Substitutions in an antibody Fv modelled against a tetratricopeptide repeat protein

The target was tetratricopeptide repeat protein 1-like, from Pentapetalae, possibly a single domain of it.

Target sequence: MHLNKEKYDNTVKECTKALDLNPVYIKALVRRGEAHEKLEHFEEAIADMKKILEIDPSNDQARKAIRRLEPLAAEKREMMKR

Starting Fv, numbered sequentially along each chain: VH: QVQLQESGPGLVAPSQSLSITCTVSGFPLSSYVINWVRQPPGKGLEWLGMILIDGETHYNSALKSRLSISKDNSKSQVFLKMNSLHTDDTARYYCARLHVTALGYWGQGTTLTVSS VL: DIVLTQSPASLSASVGETVTITCRASGNIEDDLAWYQQKQGKSPQLLVYYASSLFDGVPSRFSGSGSGTQYSLKINSLQPDDFGSYYCQHGYSHQGTFGGGTKLEIK

A model of the two together, with the target as the first chain:
């Protein structure tokens, strides 16, 4: 069991609580997306970046993150086929 | 259910001003970006502008000098105003809500005719 | 401002055919490209957003592709309900520019 996994799972929980109170809290979406990426939850990370773009269409960091994450999500989907 | 409905004056004389109201329901206006789009009869779609959740506005550069978008979150209303109307402003006017970077939810539109 | 050139302006096709509509941007729009369908007398409906993501409820015979400045909408196995007008739009850099449209007519 990775100590880092528990840290990132807790970050996801904390950010999710913050987003329940403020659904447009971009900083919480950034933190949750980064934690999801570290957990290799690439689809969830992409969803958080897309929500950032829905709130702030000019957010270049979110666009760059999606472009980086899409190949990782695709590779993981292929790896999970047996 | 996400709903948007436009209402406006229908017929306006040239040189007058337009005011159209978009009334939304099924979502909090404070959390979503709203866009305005128009379509002249028999022609394509033309983007007019948008209002961000914090009230910041952006406009079609060709129309910017004549457009104003505002909102009242407590009334769930977005307002489009356009000055110095011409007959070329005759169109169906839509409001729409963003889905990611695209317009996922549209009103049915309201027709404006600019004529003497 | 980044303009979109959509082609063709009109297209005739038969039920069961596959068609492709293209949209070219005057600058890089970073996959911020959407496709809409509009039937006569109706509001536009979102088909594809962010270049290739299908909107909820859109049949899988619709697909979007492309990157940078060149994008396409593909419609496989045309159905009678698919005839109408199609528009591309980008939302890059606080713009919301539409392409000129493509009218897809039954042959």
């Amino acid at each position: 069991m990775h100590l880092n996994k528990e840290k990132y799972d807790n970050t996801v929980k904390e950010c999710t609580k913050a987003l329940d109170l403020n659904p447009v809290y971009i900083k919480a979406l950034v933190r949750r997306g980064e934690a999801h990426e570290k957990l290799e939850h690439f689809e969830e990370a992409i969803a958080d970046m897309k929500k950032i773009l829905e709130i702030d269409p000019s957010n270049d960091q979110a666009r760059k993150a999606i472009r980086r994450l899409e190949p990782l999500a695709a590779e993981k989907r292929e790896m999970m086929k047996r | 259910q996400v709903q948007l409905q436009e209402s406006g004056p229908g017929l306006v004389a040239p040189s007058q001003s337009l005011s159209i109201t978009c009334t939304v329901s099924g979502f909090p206006l404070s959390s979503y970006v709203i866009n305005w789009v128009r379509q002249p009869p028999g022609k394509g779609l033309e983007w007019l502008g948008m209002i961000l959740i914090d009230g910041e506005t952006h406009y079609n550069s060709a129309l910017k000098s004549r457009l104003s978008i505002s909102k009242d979150n407590s009334k769930s209303q977005v307002f489009l105003k356009m000055n110095s109307l011409h007959t070329d402003d005759t169109a169906r006017y839509y409001c729409a809500r963003l889905h990611v970077t695209a317009l996922g939810y549209w009103g049915q539109g309201t027709t404006l005719t600019v004529s003497s | 401002d980044i303009v979109l050139t959509q082609s063709p302006a009109s297209l005739s096709a038969s039920v069961g055919e596959t068609v492709t509509i293209t949209c070219r941007a005057s600058g890089n729009i970073e996959d911020d490209l959407a496709w809409y369908q509009q039937k006569q007398g109706k509001s536009p409906q979102l088909l594809v957003y962010y270049a290739s993501s299908l909107f909820d409820g859109v049949p899988s015979r619709f697909s979007g592709s492309g990157s940078g400045t060149q994008y396409s909408l593909k419609i496989n196995s045309l159905q009678p309900d698919d005839f109408g007008s199609y528009y591309c739009q980008h939302g890059y850099s606080h713009q919301g520019t539409f392409g000129g449209g493509t009218k897809l007519e039954i042959k």

Every structure and binding outcome here was computed, and nothing was measured.

The starting Fv served as the template for light G91E, at a CDR-L3 glycine that grazed target R63. Predicted binding was essentially unchanged, and the template stayed. The glutamate found no steady partner, while light H94 lost its hydrogen bond to target S58 and gained contact with P57.

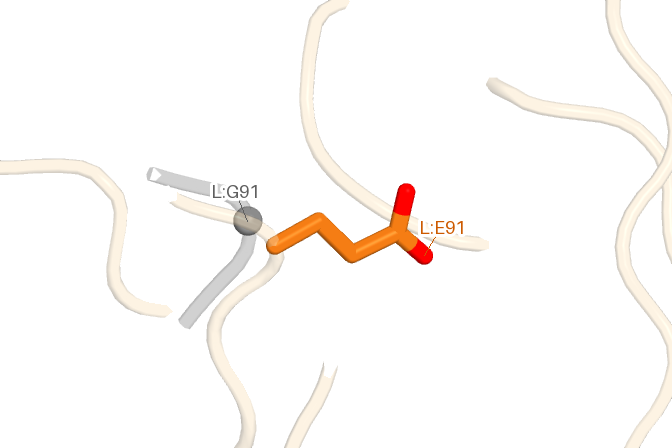
Light G91E, with the old residue gray, the new one orange and no target residue (blue in the close-ups) near enough to draw. The close-ups each come from a single predicted structure, whose polar contacts are dashed; the text follows the consensus of the predictions, so the two can differ.

Heavy Y32P replaced a CDR-H1 tyrosine that only brushed target K51 and E54. It was predicted to impair binding severely, and no reliable complex emerged. Proline restricts the backbone and lacks an amide hydrogen, so it may have distorted the loop.

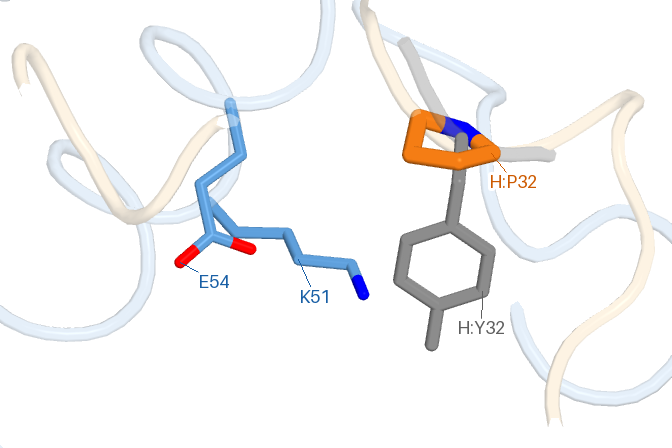
Heavy Y32P beside target K51 and E54.

In CDR-H3, heavy V100 lay against target K50 and made a backbone hydrogen bond to E54. The candidate heavy V100R was predicted to impair binding greatly. It could not be placed with confidence, perhaps because a long, positive side chain fitted poorly beside the target lysine.

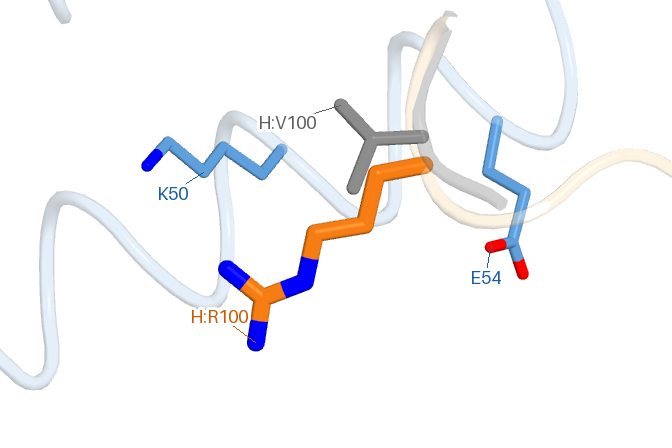
Heavy V100R, laid onto the template's pose, with target K50 and E54.

Heavy V100W put a large, uncharged ring in place of the same valine. This too was predicted to impair binding sharply, leaving no trustworthy pose. Together, the two substitutions suggested that space against the target helix was tight, whatever the charge.

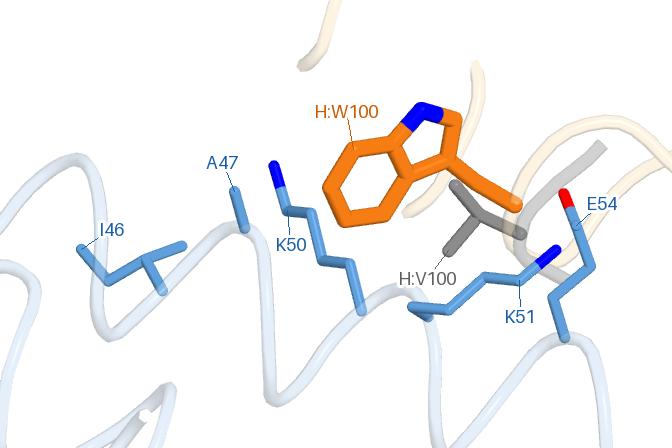
Heavy V100W, laid onto the template's pose, with target I46, A47, K50, K51 and E54.

Next door, heavy T101V swapped a hydroxyl for a methyl on a residue resting against target L53. The candidate was predicted to impair binding. Valine still touched L53, and heavy M50 and L98 gained contact with target P57, but light Y50 left L53 and light S53 lost its hydrogen bond to target K50. A small shift in the Fv's seating may have cost more than it gained.

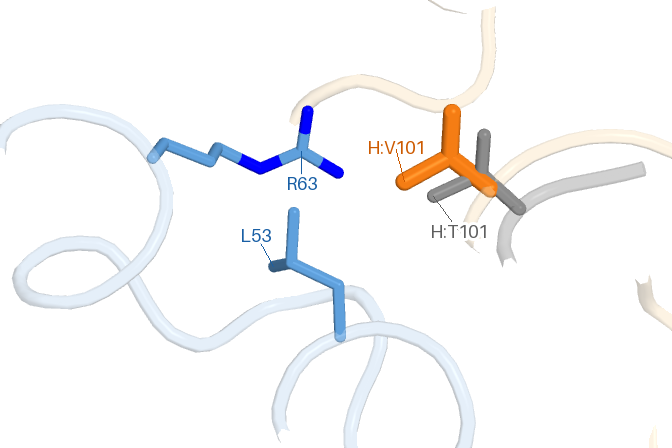
Heavy T101V with target L53 and R63.

Heavy Y32H offered a smaller, polar ring in place of the tyrosine skirting target K51 and E54. It was predicted to impair binding. Histidine made no lasting target contact, which hinted that the tyrosine mattered more than its faint touch implied.

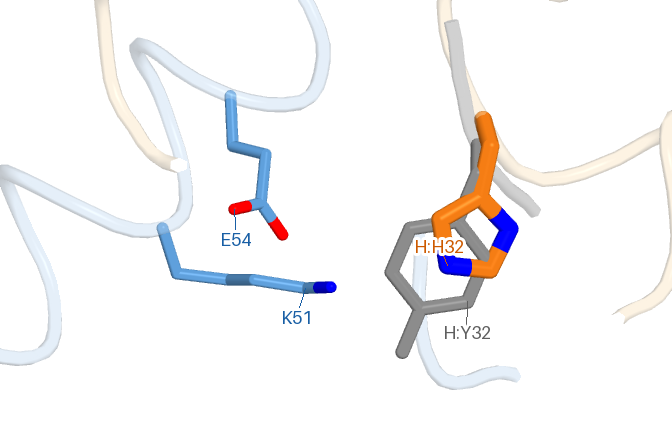
Heavy Y32H near target K51 and E54.

Light D32W replaced a CDR-L1 aspartate that leaned on target R63 and formed a salt bridge with it. The substitution was predicted to impair binding heavily. Tryptophan touched target L53, P57 and R63, and light E30 picked up a salt bridge to R63, while light Y50 lost contact with L53. The added nonpolar surface apparently could not replace a well-placed negative charge.

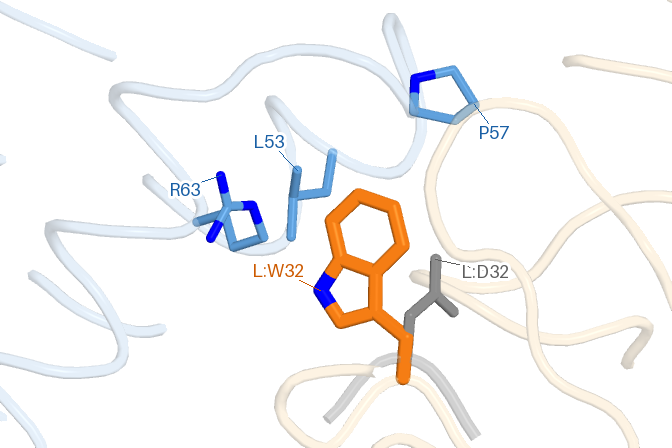
Light D32W among target L53, P57 and R63.

With heavy Y32L, the tyrosine at the edge of target K51 and E54 became aliphatic. This was predicted to impair binding. Leucine held no steady target contact, and light Y50 slipped off target L53. Hydrophobicity alone seemed insufficient here.

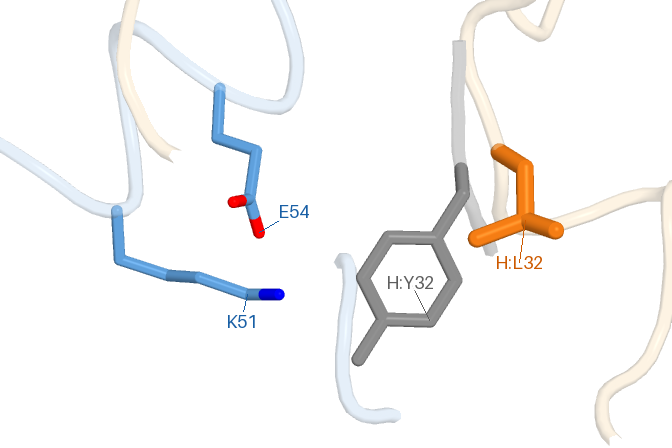
Heavy Y32L near target K51 and E54.

Light Y92T removed a CDR-L3 ring that lay against target R63. It was predicted to improve binding, and this candidate became the template. Threonine only skimmed target P57, but heavy M50 and light S93 both settled against that proline. Light H94 lost its contacts with target S58, and light D32 kept its salt bridge to R63 but no longer nestled against it. The smaller residue probably let the Fv reseat around P57.

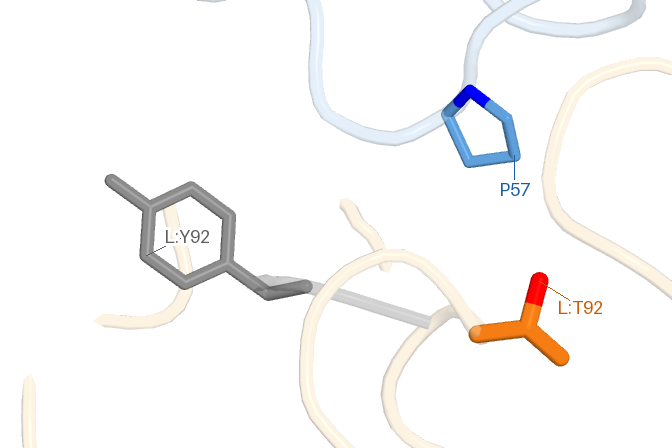
Light Y92T near target P57, with the old binder laid onto the new pose.

On this template, light D32E lengthened the acid paired with target R63 by one methylene. It was predicted to improve binding and was carried forward alongside light Y92T. Glutamate kept the salt bridge and restored close contact with R63, while light S93 gained contact with target S58. Unlike tryptophan, it added reach while keeping the charge, which likely explained the gain.

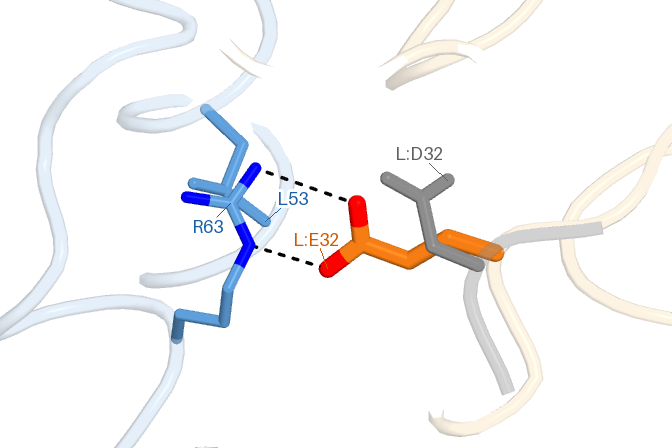
Light D32E with target L53 and R63.

Heavy Y32E brought an acid to the position where tyrosine brushed target K51 and E54. The candidate was predicted to impair binding strongly. The new carboxylate sat close to E54, so repulsion probably compounded the loss of the ring. Since proline, histidine and leucine had also fared poorly, the tyrosine may have helped shape the binding site, though its sparse contacts could not establish that.

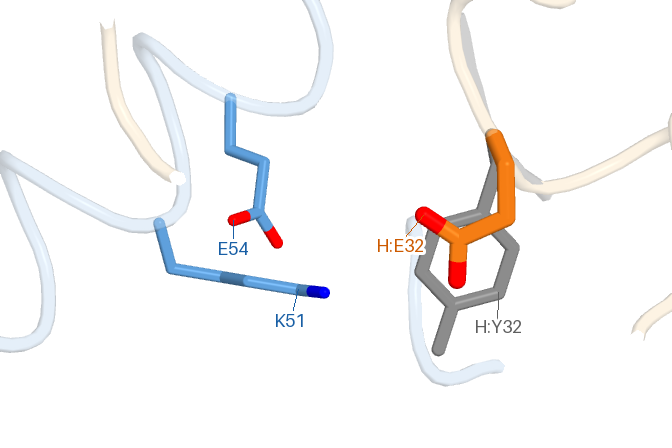
Heavy Y32E beside target K51 and E54.

The neighboring valine, which lightly touched target E54, I55 and P57, was changed in heavy V33S. This was predicted to impair binding by a wide margin. Serine retained only a glancing contact with E54, and heavy L98 lost its contact with that same target residue. The valine had probably served as nonpolar filling that supported its neighbors.

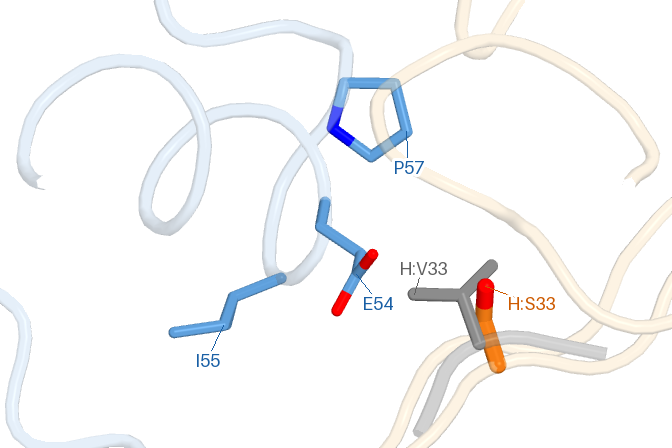
Heavy V33S with target E54, I55 and P57.

Light E30D shortened a CDR-L1 glutamate that rested on target R67 and formed a salt bridge with it. Predicted binding held about level, and the template was kept. Aspartate preserved both interactions, suggesting that the flexible arginine could accommodate either length.

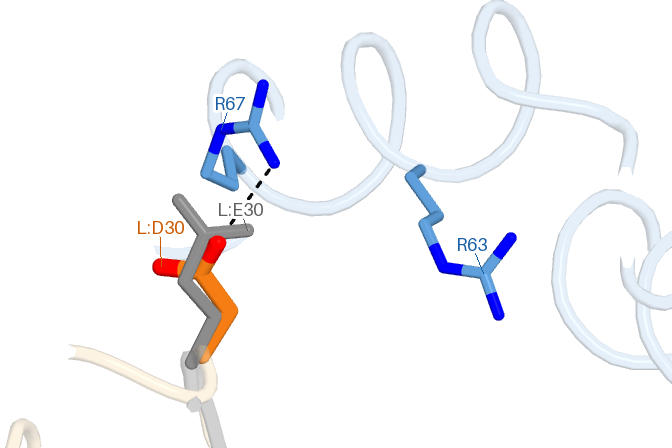
Light E30D with target R63 and R67.

In CDR-H2, heavy I53L moved the branch point of a side chain covering target V24 and I55. It made no appreciable difference to predicted binding and was not retained. Leucine covered the same pair, so this hydrophobic patch seemed tolerant of modest changes in shape.

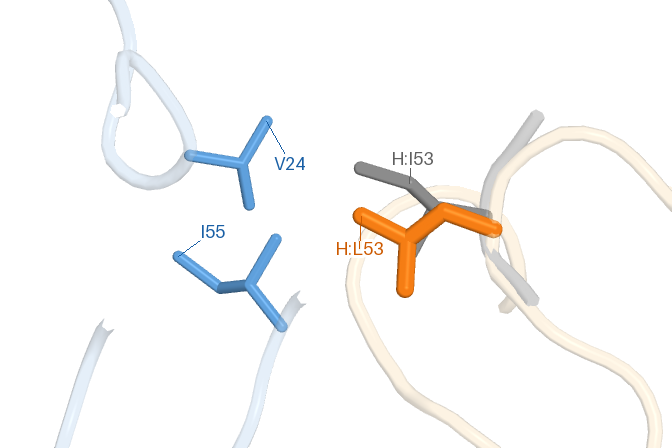
Heavy I53L against target V24 and I55.

Light Y50V replaced a CDR-L2 tyrosine that, in the current template, lay against target K50 and I66. The substitution was predicted to impair binding drastically, and the complex could not be modelled reliably. Valine was presumably too short to span those two residues on separate helices.

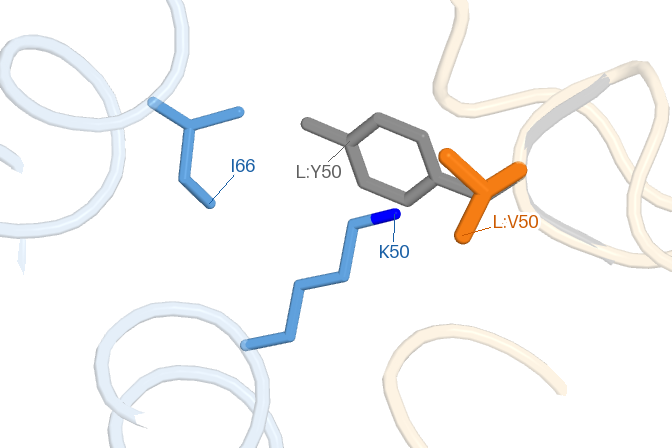
Light Y50V, laid onto the template's pose, with target K50 and I66.

Heavy L98R introduced a long, basic side chain where a CDR-H3 leucine touched target E54. It was predicted to improve binding and became the template. Arginine hydrogen-bonded to the backbone of target L53 and E54, and lay against E54 and P57. Carbonyls near the end of a helix often lack partners, so the guanidinium probably helped by capping them.

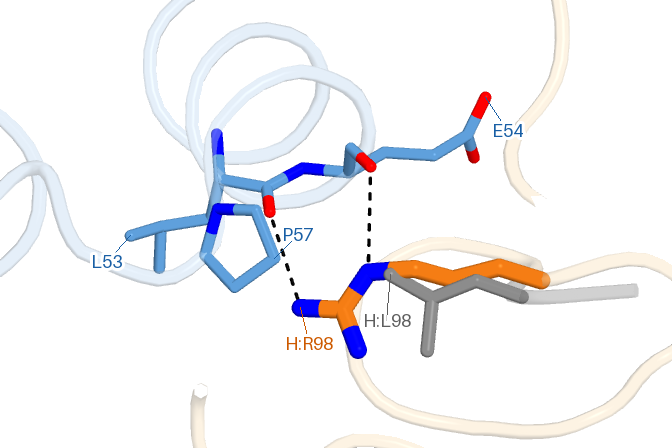
Heavy L98R with target L53, E54 and P57.

The best design overall combined light Y92T, light D32E and heavy L98R. It had a confidently modelled interface and was predicted to bind far better than the starting Fv.

Final Fv: VH: QVQLQESGPGLVAPSQSLSITCTVSGFPLSSYVINWVRQPPGKGLEWLGMILIDGETHYNSALKSRLSISKDNSKSQVFLKMNSLHTDDTARYYCARRHVTALGYWGQGTTLTVSS VL: DIVLTQSPASLSASVGETVTITCRASGNIEDELAWYQQKQGKSPQLLVYYASSLFDGVPSRFSGSGSGTQYSLKINSLQPDDFGSYYCQHGTSHQGTFGGGTKLEIK

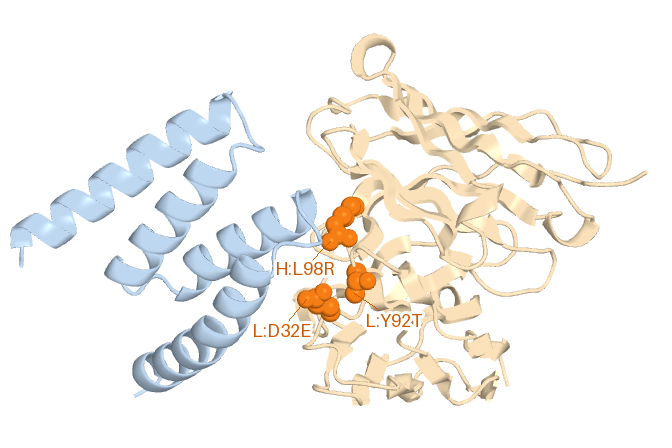
The final complex, with the target pale blue, the Fv pale orange and the side chains that differ from the start shown as orange spheres.

The predictions favored a binder that wrapped the target's helix end at L53 to I55 and the following loop at P57 and S58. Arginine at heavy 98 supplied hydrogen bonds to the backbone there. Nonpolar heavy V33, M50, L52 and I53 covered target I55, P57 and V24, with leucine equally acceptable at heavy 53. Threonine was preferred to tyrosine at light 92, beside light S93, which hydrogen-bonded to target S58 in the final model. The target's two arginines were best met by acids: glutamate at light 32 for R63, and either glutamate or aspartate at light 30 for R67. Target K50 was flanked by a compact valine at heavy 100 and a tyrosine at light 50 that also reached I66.

The predictions disfavored bulk at heavy 100, tryptophan in place of the acid at light 32, a short side chain at light 50, serine at heavy 33 and valine at heavy 101. They also favored keeping heavy Y32 despite its slight contact, and above all keeping proline and negative charge out of that position beside target E54.